# Mutating an antibody against TraF

The target is the conjugal transfer protein TraF from Aliivibrio, or possibly one domain of it. The site is largely helical, mixing hydrophobic and acidic side chains beside a short loop.

Target sequence: PEGPQGPEGPQGPEGPSGPDESAILDDMNDSLNDMASEISQGGLTPSEIDDMQAELDDMQTELDALPDSPEKAGVQEDIDELNNFLEDLES

Starting antibody Fv: VH: EVQLVQSGAEVKKPGESLKISCKGSGYTLTYDASGWVRQMPGKGLEWMGDIGSLLGRKTYSEKFKVQVTISADKSISTAYLQWSSLKASDTAMYYCARSTLDLDIYTYNDFDYWGQGTLVTVSS VL: DIVMTQTPLSLSVTPGQPASISCRSSQSVLNSKGINYLHWYLQKPGQSPQLLIYKASNRFSGVPDRFSGSGSGTDFTLKISRVEAEDVGVYYCSQNVGGTTTFGQGTKVEIK

Predicted structure:
């Protein structure tokens, strides 16, 4: 048997997401990039704006359930940017 | 009311770096896409690339993708075009152009506003 | 790349007469929503380009109604119903379906 574990060193930086979380975040990034690409083509209808907002809401709910990570923070920034844009379209 | 003002003419030697700018007023870069267009002396228009309004997306023409860098600083409504090492063949007029978003009909007007152009001369 | 081909490359017009410029794309510029991502610009002598027509047939703000665009898919036309002296310059079509932009080679319009 191994000897006793030595004292724990200082807490390191937050590590990357695990494999399951990474796949979820990759899917979210793909969806966000697809949404930005559709927006850049123009011609958004009110129905498309509503659908995009609903998709972002669903994504936010799923994101909130994930542990903190640098990848999660990046997805959060992109969701916030697209939400701000879509809200400005409706005002 | 929308105005795009580009940085002044440049005279450079081959191998030098250069960064030219395009500052917008009357709107913000948050919703506009910014593009760069080259016009060689006596020639037509050549699209170089865009930087989009959302998520910092950049798209380059294959011809220019390894030759230049497009960037923006949204806080000052400014887009940039940058060379790390100029060549004599880079001598041209460079226009910036913006695709503004029409909030009333939820669509972009493609390259609806253009800067005055920046003449770049690269000679030994 | 989608190649944009303009004809004619040069056009001399008597003032007050109509002019017509053709733009043909190597691939359709019609997207899945039925929108033609085809645009027309005018570059007057010594000036920056200016937008005339966007999405095939929509006149940009301030563009006189003597300018009109038509066509779909791969074949497009810009018409000037009565050419005026201020209309001289080089006309370009462009496409940006799919996110990259290409320009036609330009059509120079002069008054004879």
């Amino acid at each position: 048997p191994e000897g006793p574990q030595g004292p724990e060193g200082p807490q390191g930086p937050e590590g990357p997401s695990g494999p399951d979380e990474s796949a979820i975040l990759d899917d979210m990034n793909d969806s966000l990039n697809d949404m930005a690409s559709e927006i850049s083509q123009g011609g958004l209808t009110p129905s498309e704006i509503d659908d995009m907002q609903a998709e972002l809401d669903d994504m936010q709910t799923e994101l909130d359930a994930l542990p903190d990570s640098p990848e999660k923070a990046g997805v959060q920034e992109d969701i916030d940017e697209l939400n701000n844009f879509l809200e400005d379209l409706e005002s | 009311e929308v105005q795009l003002v580009q940085s002044g003419a440049e005279v450079k030697k081959p191998g030098e770096s250069l960064k030219i700018s395009c500052k917008g007023s009357g709107y913000t870069l948050t919703y506009d896409a910014s593009g760069w267009v080259r016009q060689m002396p006596g020639k037509g228009l050549e699209w170089m690339g865009d930087i989009g309004s959302l998520l910092g997306r950049k798209t380059y023409s294959e011809k220019f993708k390894v030759q230049v860098t497009i960037s923006a600083d949204k806080s000052i409504s400014t887009a940039y075009l940058q060379w790390s090492s100029l060549k004599a063949s880079d001598t041209a007029m460079y226009y910036c152009a913006r695709s503004t978003l029409d909030l009333d009909i939820y669509t972009y007007n493609d390259f609806d506003y253009w800067g005055q152009g920046t003449l770049v001369t690269v000679s030994s | 790349d989608i190649v944009m081909t303009q004809t004619p490359l040069s056009l001399s017009v008597t003032p007050g007469q109509p002019a017509s410029i053709s733009c043909r794309s190597s691939q359709s510029v019609l997207n899945s929503k039925g929108i033609n991502y085809l645009h027309w610009y005018l570059q007057k002598p010594g000036q920056s380009p200016q937008l005339l027509i966007y999405k095939a047939s929509n006149r940009f703000s301030g563009v006189p109604d003597r300018f009109s665009g038509s066509g779909s898919g791969t074949d497009f036309t810009l018409k000037i119903s009565r050419v005026e002296a201020e209309d001289v310059g080089v006309y370009y079509c462009s496409q940006n379906v799919g996110g990259t932009t290409t320009f036609g080679q330009g059509t120079k319009v002069e008054i004879k």

Antibody residues carry H: (heavy) or L: (light) and are numbered sequentially along each chain; target residues have no prefix. All structures and binding effects here are computed, not measured. Each mutant is compared with the parent sequence, the best design so far.

## Mutant 1

What follows from Y to Q at position H:31, L to K at H:55 and R to K at H:57?

Predicted binding is greatly reduced, and no reliable pose emerges. In the parent, H:Y31 lies against F85 and hydrogen-bonds to D88, H:L55 contacts L32, A36 and L82, and H:R57 only grazes the target. Lost hydrophobic packing may be responsible.

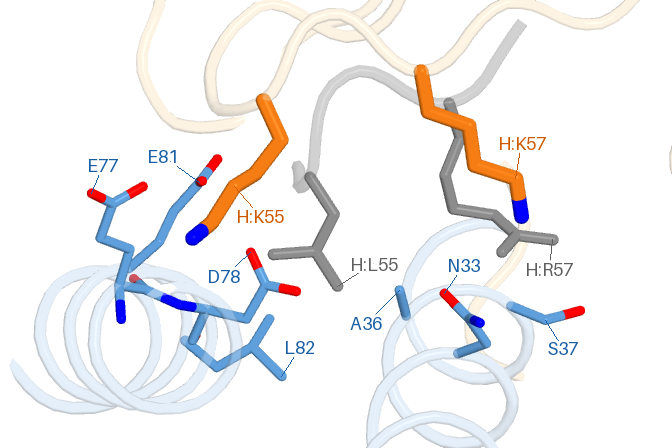
H:K55 and H:K57 overlaid on the parent pose near A36, E81 and L82, with old side chains gray, new ones orange and target residues blue. Throughout, dashed lines are the polar contacts of just the one model drawn; some don't hold up in repeat predictions, and the text doesn't count them.

## Mutant 2

How does T to N at position H:107 fare?

The calculation strongly disfavors it and cannot place the antibody confidently. H:T107, in CDR-H3, only brushes G42 and G43, so its contacts do not explain this.

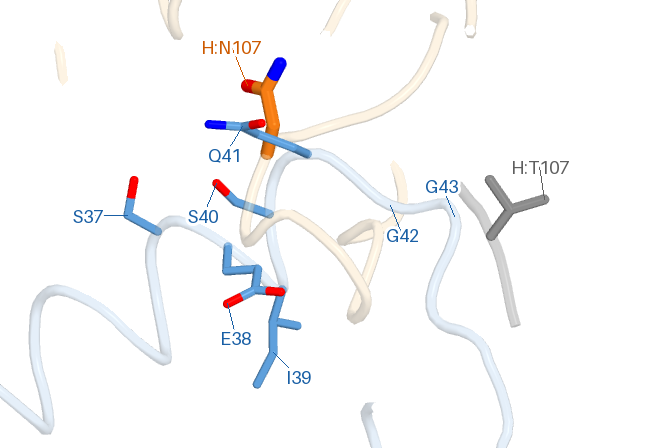
H:N107 overlaid on the parent pose near G42 and G43.

## Mutant 3

What about L to F at position H:55 with K to Q at L:55?

Predicted affinity decreases sharply, leaving the pose uncertain. L:K55 has no stable target contact, so the likelier cause is a ring fitting poorly where H:L55 meets L32 and L82.

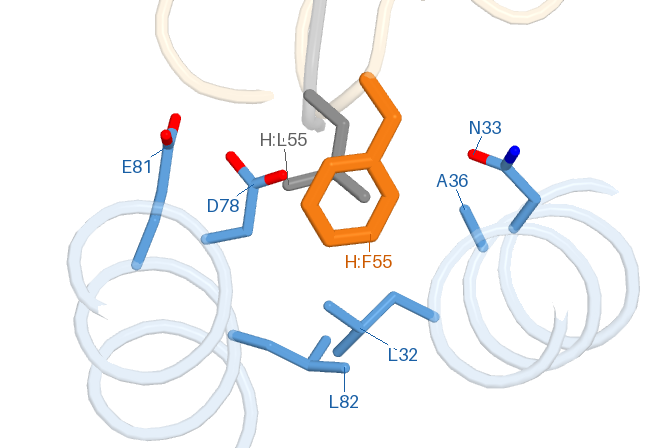
H:F55 near L32, A36 and L82.

## Mutant 4

What comes of Y to F at position H:31, L to P at H:54 and Y to L at H:106?

Predicted binding is much reduced, with no dependable pose. Phenylalanine lacks the hydroxyl for bonding to D88, and proline may distort CDR-H2 where H:L54 meets I39, L82 and F85. The ring against L44, I49 and L89 also goes, so blame cannot be assigned.

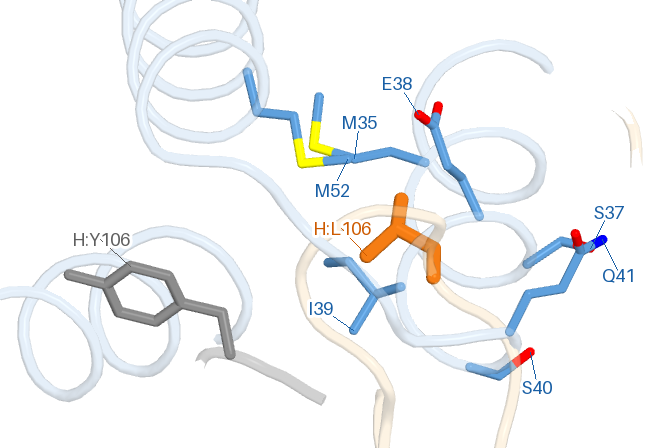
H:L106 overlaid on the parent pose near I39, S40 and Q41.

## Mutant 5

How do G to F at position H:52, S to D at H:53 and N to D at L:96 fare?

Predicted binding is improved, and all three are carried forward. H:F52 rests on S40, where glycine made no lasting contact. H:D53 only grazes E81, as serine did, and L:96 still has no steady contact. The ring plausibly fills a gap, though its effect is not isolated.

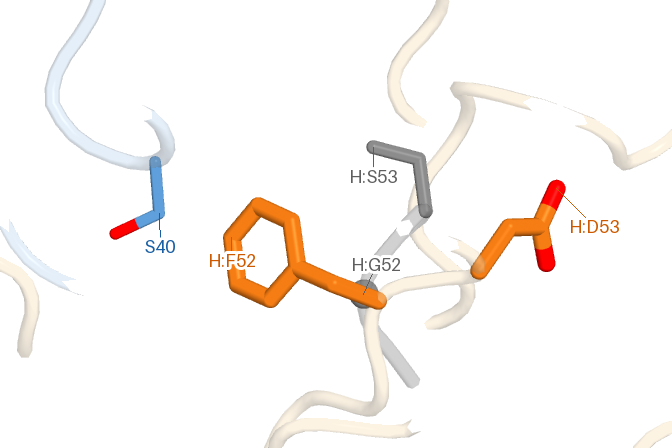
H:F52 and H:D53, shown with S40.

## Mutant 6

What does T to N at position H:107 do in this new parent?

Predicted binding is essentially unchanged, so the parent stays. A glancing contact with G43 gives way to packing on G42. The contrast with mutant 2 suggests that the surrounding sequence matters.

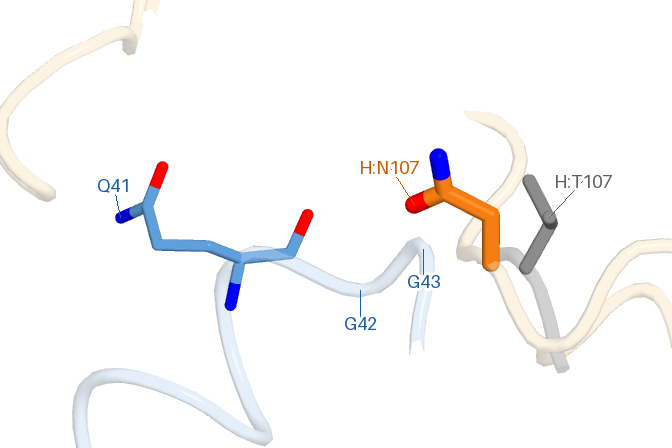
H:N107 near Q41, G42 and G43.

## Mutant 7

What follows from L to K at position H:54 and L to D at H:55?

The pair is strongly disfavored by the calculation, which finds no convincing pose. Both leucines touch L82, and H:L54 also covers I39 and F85. Burying charges there is probably costly.

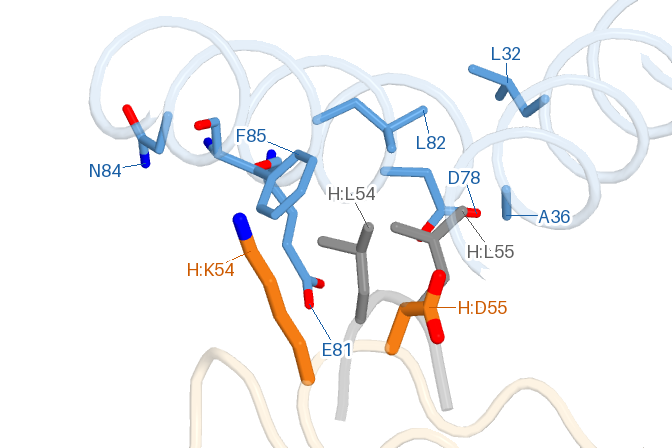
H:K54 and H:D55 overlaid on the parent pose near E81, L82 and F85.

## Mutant 8

And L to H at position H:55 alone?

Predicted affinity decreases greatly, and the pose becomes unreliable. Leucine nestles against D78, E81 and L82, with its backbone hydrogen-bonded to E81. A flat, polar ring apparently cannot replace this aliphatic shape.

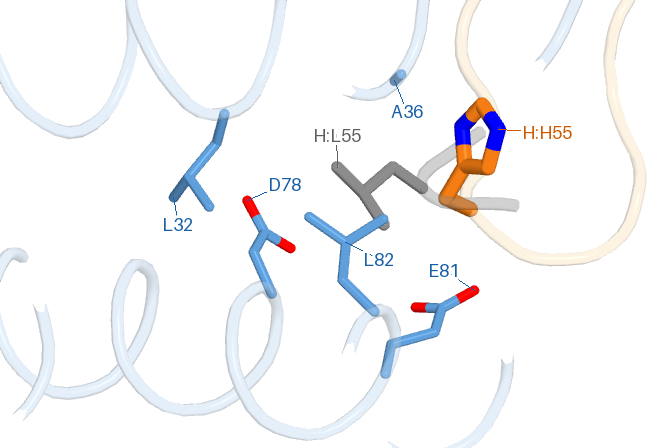
H:H55 overlaid on the parent pose near D78, E81 and L82.

## Mutant 9

What about F to M at position H:52 with Y to G at L:37?

Predicted binding is about unchanged, and neither is kept. Methionine preserves the S40 contact, while glycine gives up a hydrogen bond to the Q41 backbone, which may therefore be dispensable.

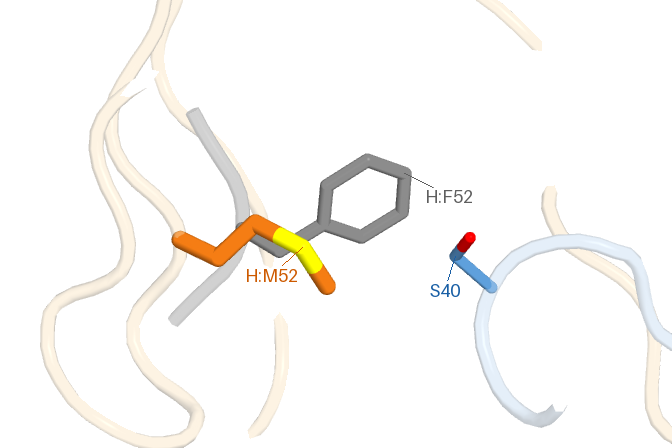
H:M52 beside S40.

## Mutant 10

What comes of R to L at position H:57, T to N at H:107 and D to W at H:110?

The calculation shows no clear preference, so the parent remains. H:L57 still meets A36 and S37 but lacks arginine's hydrogen bond. H:107 stays marginal, and H:110 makes no stable contact either way. Opposing effects could be cancelling.

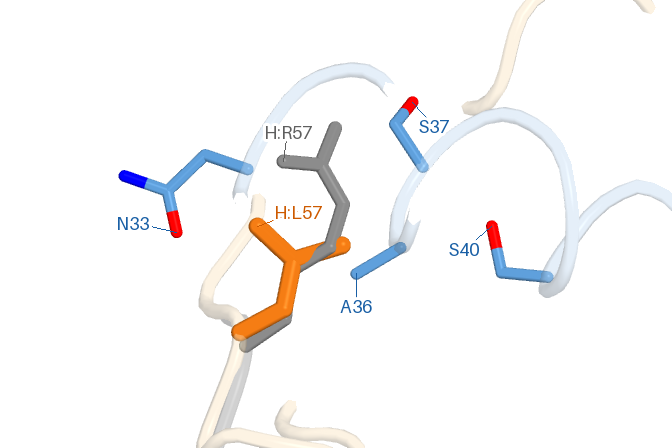
H:L57 near N33, A36 and S37.

## Mutant 11

How do L to I at position H:54, L to D at H:55 and L to N at H:101 fare?

Predicted binding is severely reduced, with no trustworthy pose. Together these leucines cover I39, L82 and F85. Two polar replacements and altered branching probably suit that hydrophobic patch badly.

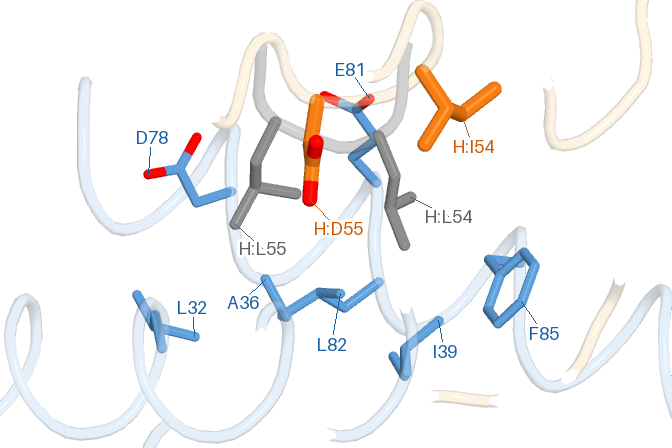
H:I54 and H:D55 overlaid on the parent pose near I39, L82 and F85.

## Mutant 12

What does Y to L at position H:108 do?

Predicted affinity decreases. Leucine keeps the S40 contact and adds a backbone hydrogen bond to it, but H:Y31 loses D88 and H:Y106 loses L44. The tyrosine may help seat the wider interface.

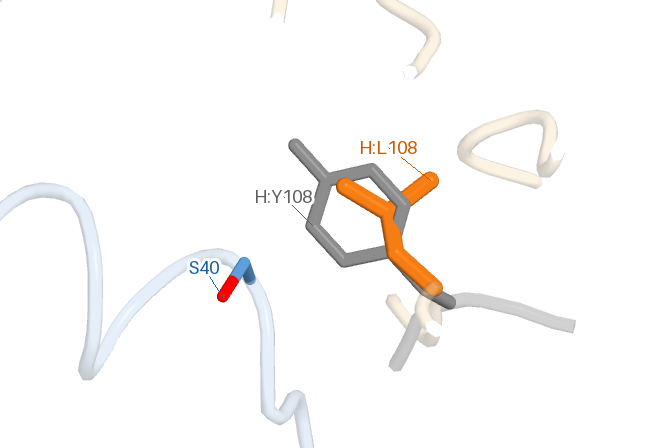
H:L108 beside S40, with the parent overlaid on the new pose.

## Mutant 13

What about R to L at position H:57 alone?

Predicted affinity increases, and the mutation joins the parent sequence. Leucine forfeits the S37 hydrogen bond but stays against A36 and S37, and H:F52 now reaches A36 too. A compact nonpolar side chain seems to suit this helix face.

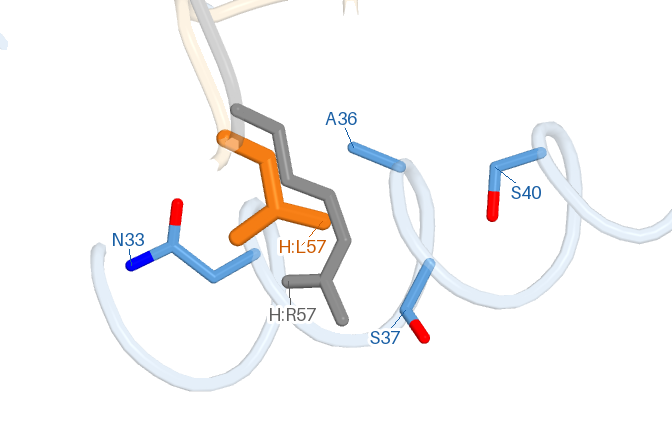
H:L57 near A36, S37 and S40.

## Mutant 14

What follows from Y to E at position H:31, Y to E at H:106 and K to H at L:33?

The calculation strongly disfavors them. H:E31 loses D88, and H:E106 keeps its backbone bond to G43 but leaves L44, I49 and L89. At L:33, the salt bridge with E48 becomes a hydrogen bond. The acidic target probably repels the added carboxylates.

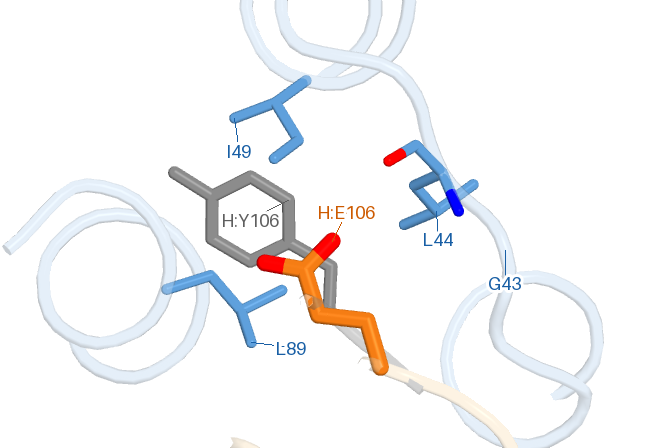
H:E106 with G43, L44, I49 and L89.

## Mutant 15

How does Y to K at position H:106 fare with T to N at H:107?

Predicted binding is improved, and both are carried forward. Lysine gives up L44 and I49 but retains L89 packing and hydrogen bonds to the G43 and L89 backbones. H:N107 settles on G42, and H:L55 gains A36. Positive charge may suit the acidic target, although neither mutation is tested alone in this parent.

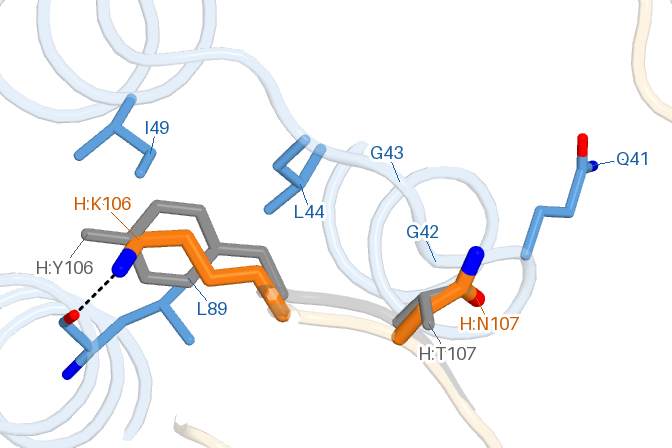
H:K106 and H:N107 near G42, G43 and L89.

## Mutant 16

What comes of Y to W at position H:31 and F to Q at H:52?

Predicted affinity decreases steeply. Tryptophan keeps F85 and the D88 hydrogen bond while reaching E81 and N84. Glutamine merely skims S40, where phenylalanine covered A36, I39 and S40. That loss is a likely cause, but tryptophan's bulk may contribute.

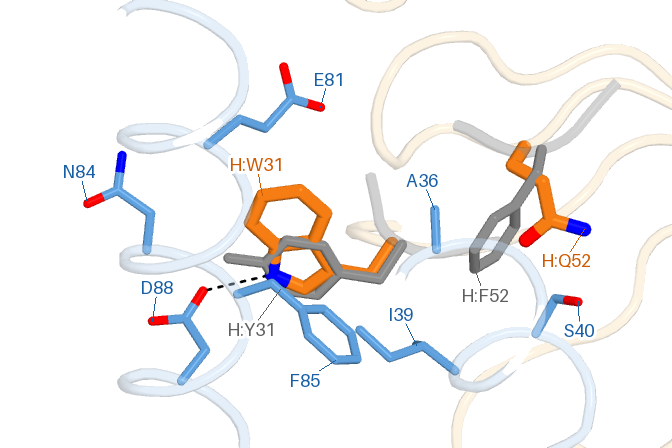
H:W31 and H:Q52 with A36, I39, S40, F85 and D88.

## Mutant 17

What about F to Y at position H:52, L to D at H:103 and Y to F at L:37?

Predicted binding is greatly reduced. H:Y52 retains only S40, H:D103 nearly loses L89, and L:F37 touches Q41 without hydrogen-bonding. Placing polar groups against nonpolar surfaces may explain the result.

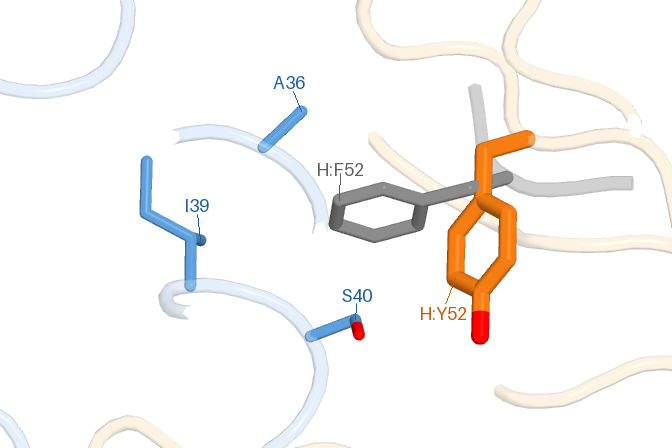
H:Y52 with A36, I39 and S40.

## What this target wants

The best design is mutant 15, strongly favored by the calculation over the start. It carries the mutations to H:F52, H:D53, H:L57, H:K106, H:N107 and L:D96.

Final sequence: VH: EVQLVQSGAEVKKPGESLKISCKGSGYTLTYDASGWVRQMPGKGLEWMGDIFDLLGLKTYSEKFKVQVTISADKSISTAYLQWSSLKASDTAMYYCARSTLDLDIKNYNDFDYWGQGTLVTVSS VL: DIVMTQTPLSLSVTPGQPASISCRSSQSVLNSKGINYLHWYLQKPGQSPQLLIYKASNRFSGVPDRFSGSGSGTDFTLKISRVEAEDVGVYYCSQDVGGTTTFGQGTKVEIK

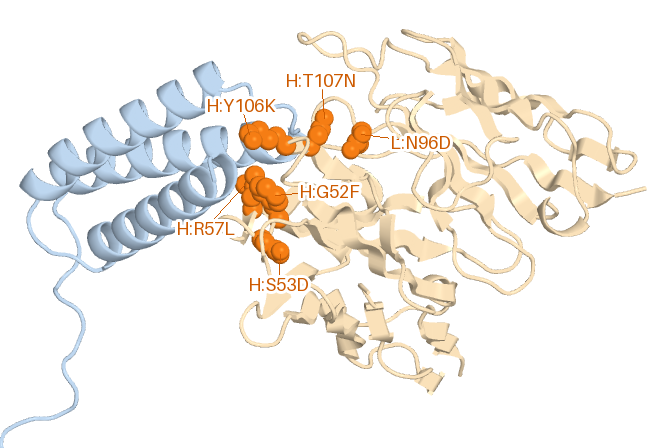
The final complex, with the target pale blue, the antibody pale orange and mutated side chains as orange spheres.

The predictions favor a hydrophobic CDR-H2: leucines at H:54 and H:55 against L82 and its neighbors, with a sizeable nonpolar residue at H:52 and leucine at H:57 over A36. They also favor keeping H:L101 on F85, H:L103 on L89, H:Y108 on S40 and H:Y31 across F85 and D88. Polar contacts complete the modelled interface, with H:K106 and H:N107 at the glycine loop, and salt bridges from H:K74 to E81 and L:K33 to E48.

The calculation disfavors histidine at H:55 and leucine at H:108. Combined mutants suggest also avoiding charges at H:54 and H:55, phenylalanine at H:55, polar groups at H:52, and acidic residues at H:31, H:103 and H:106.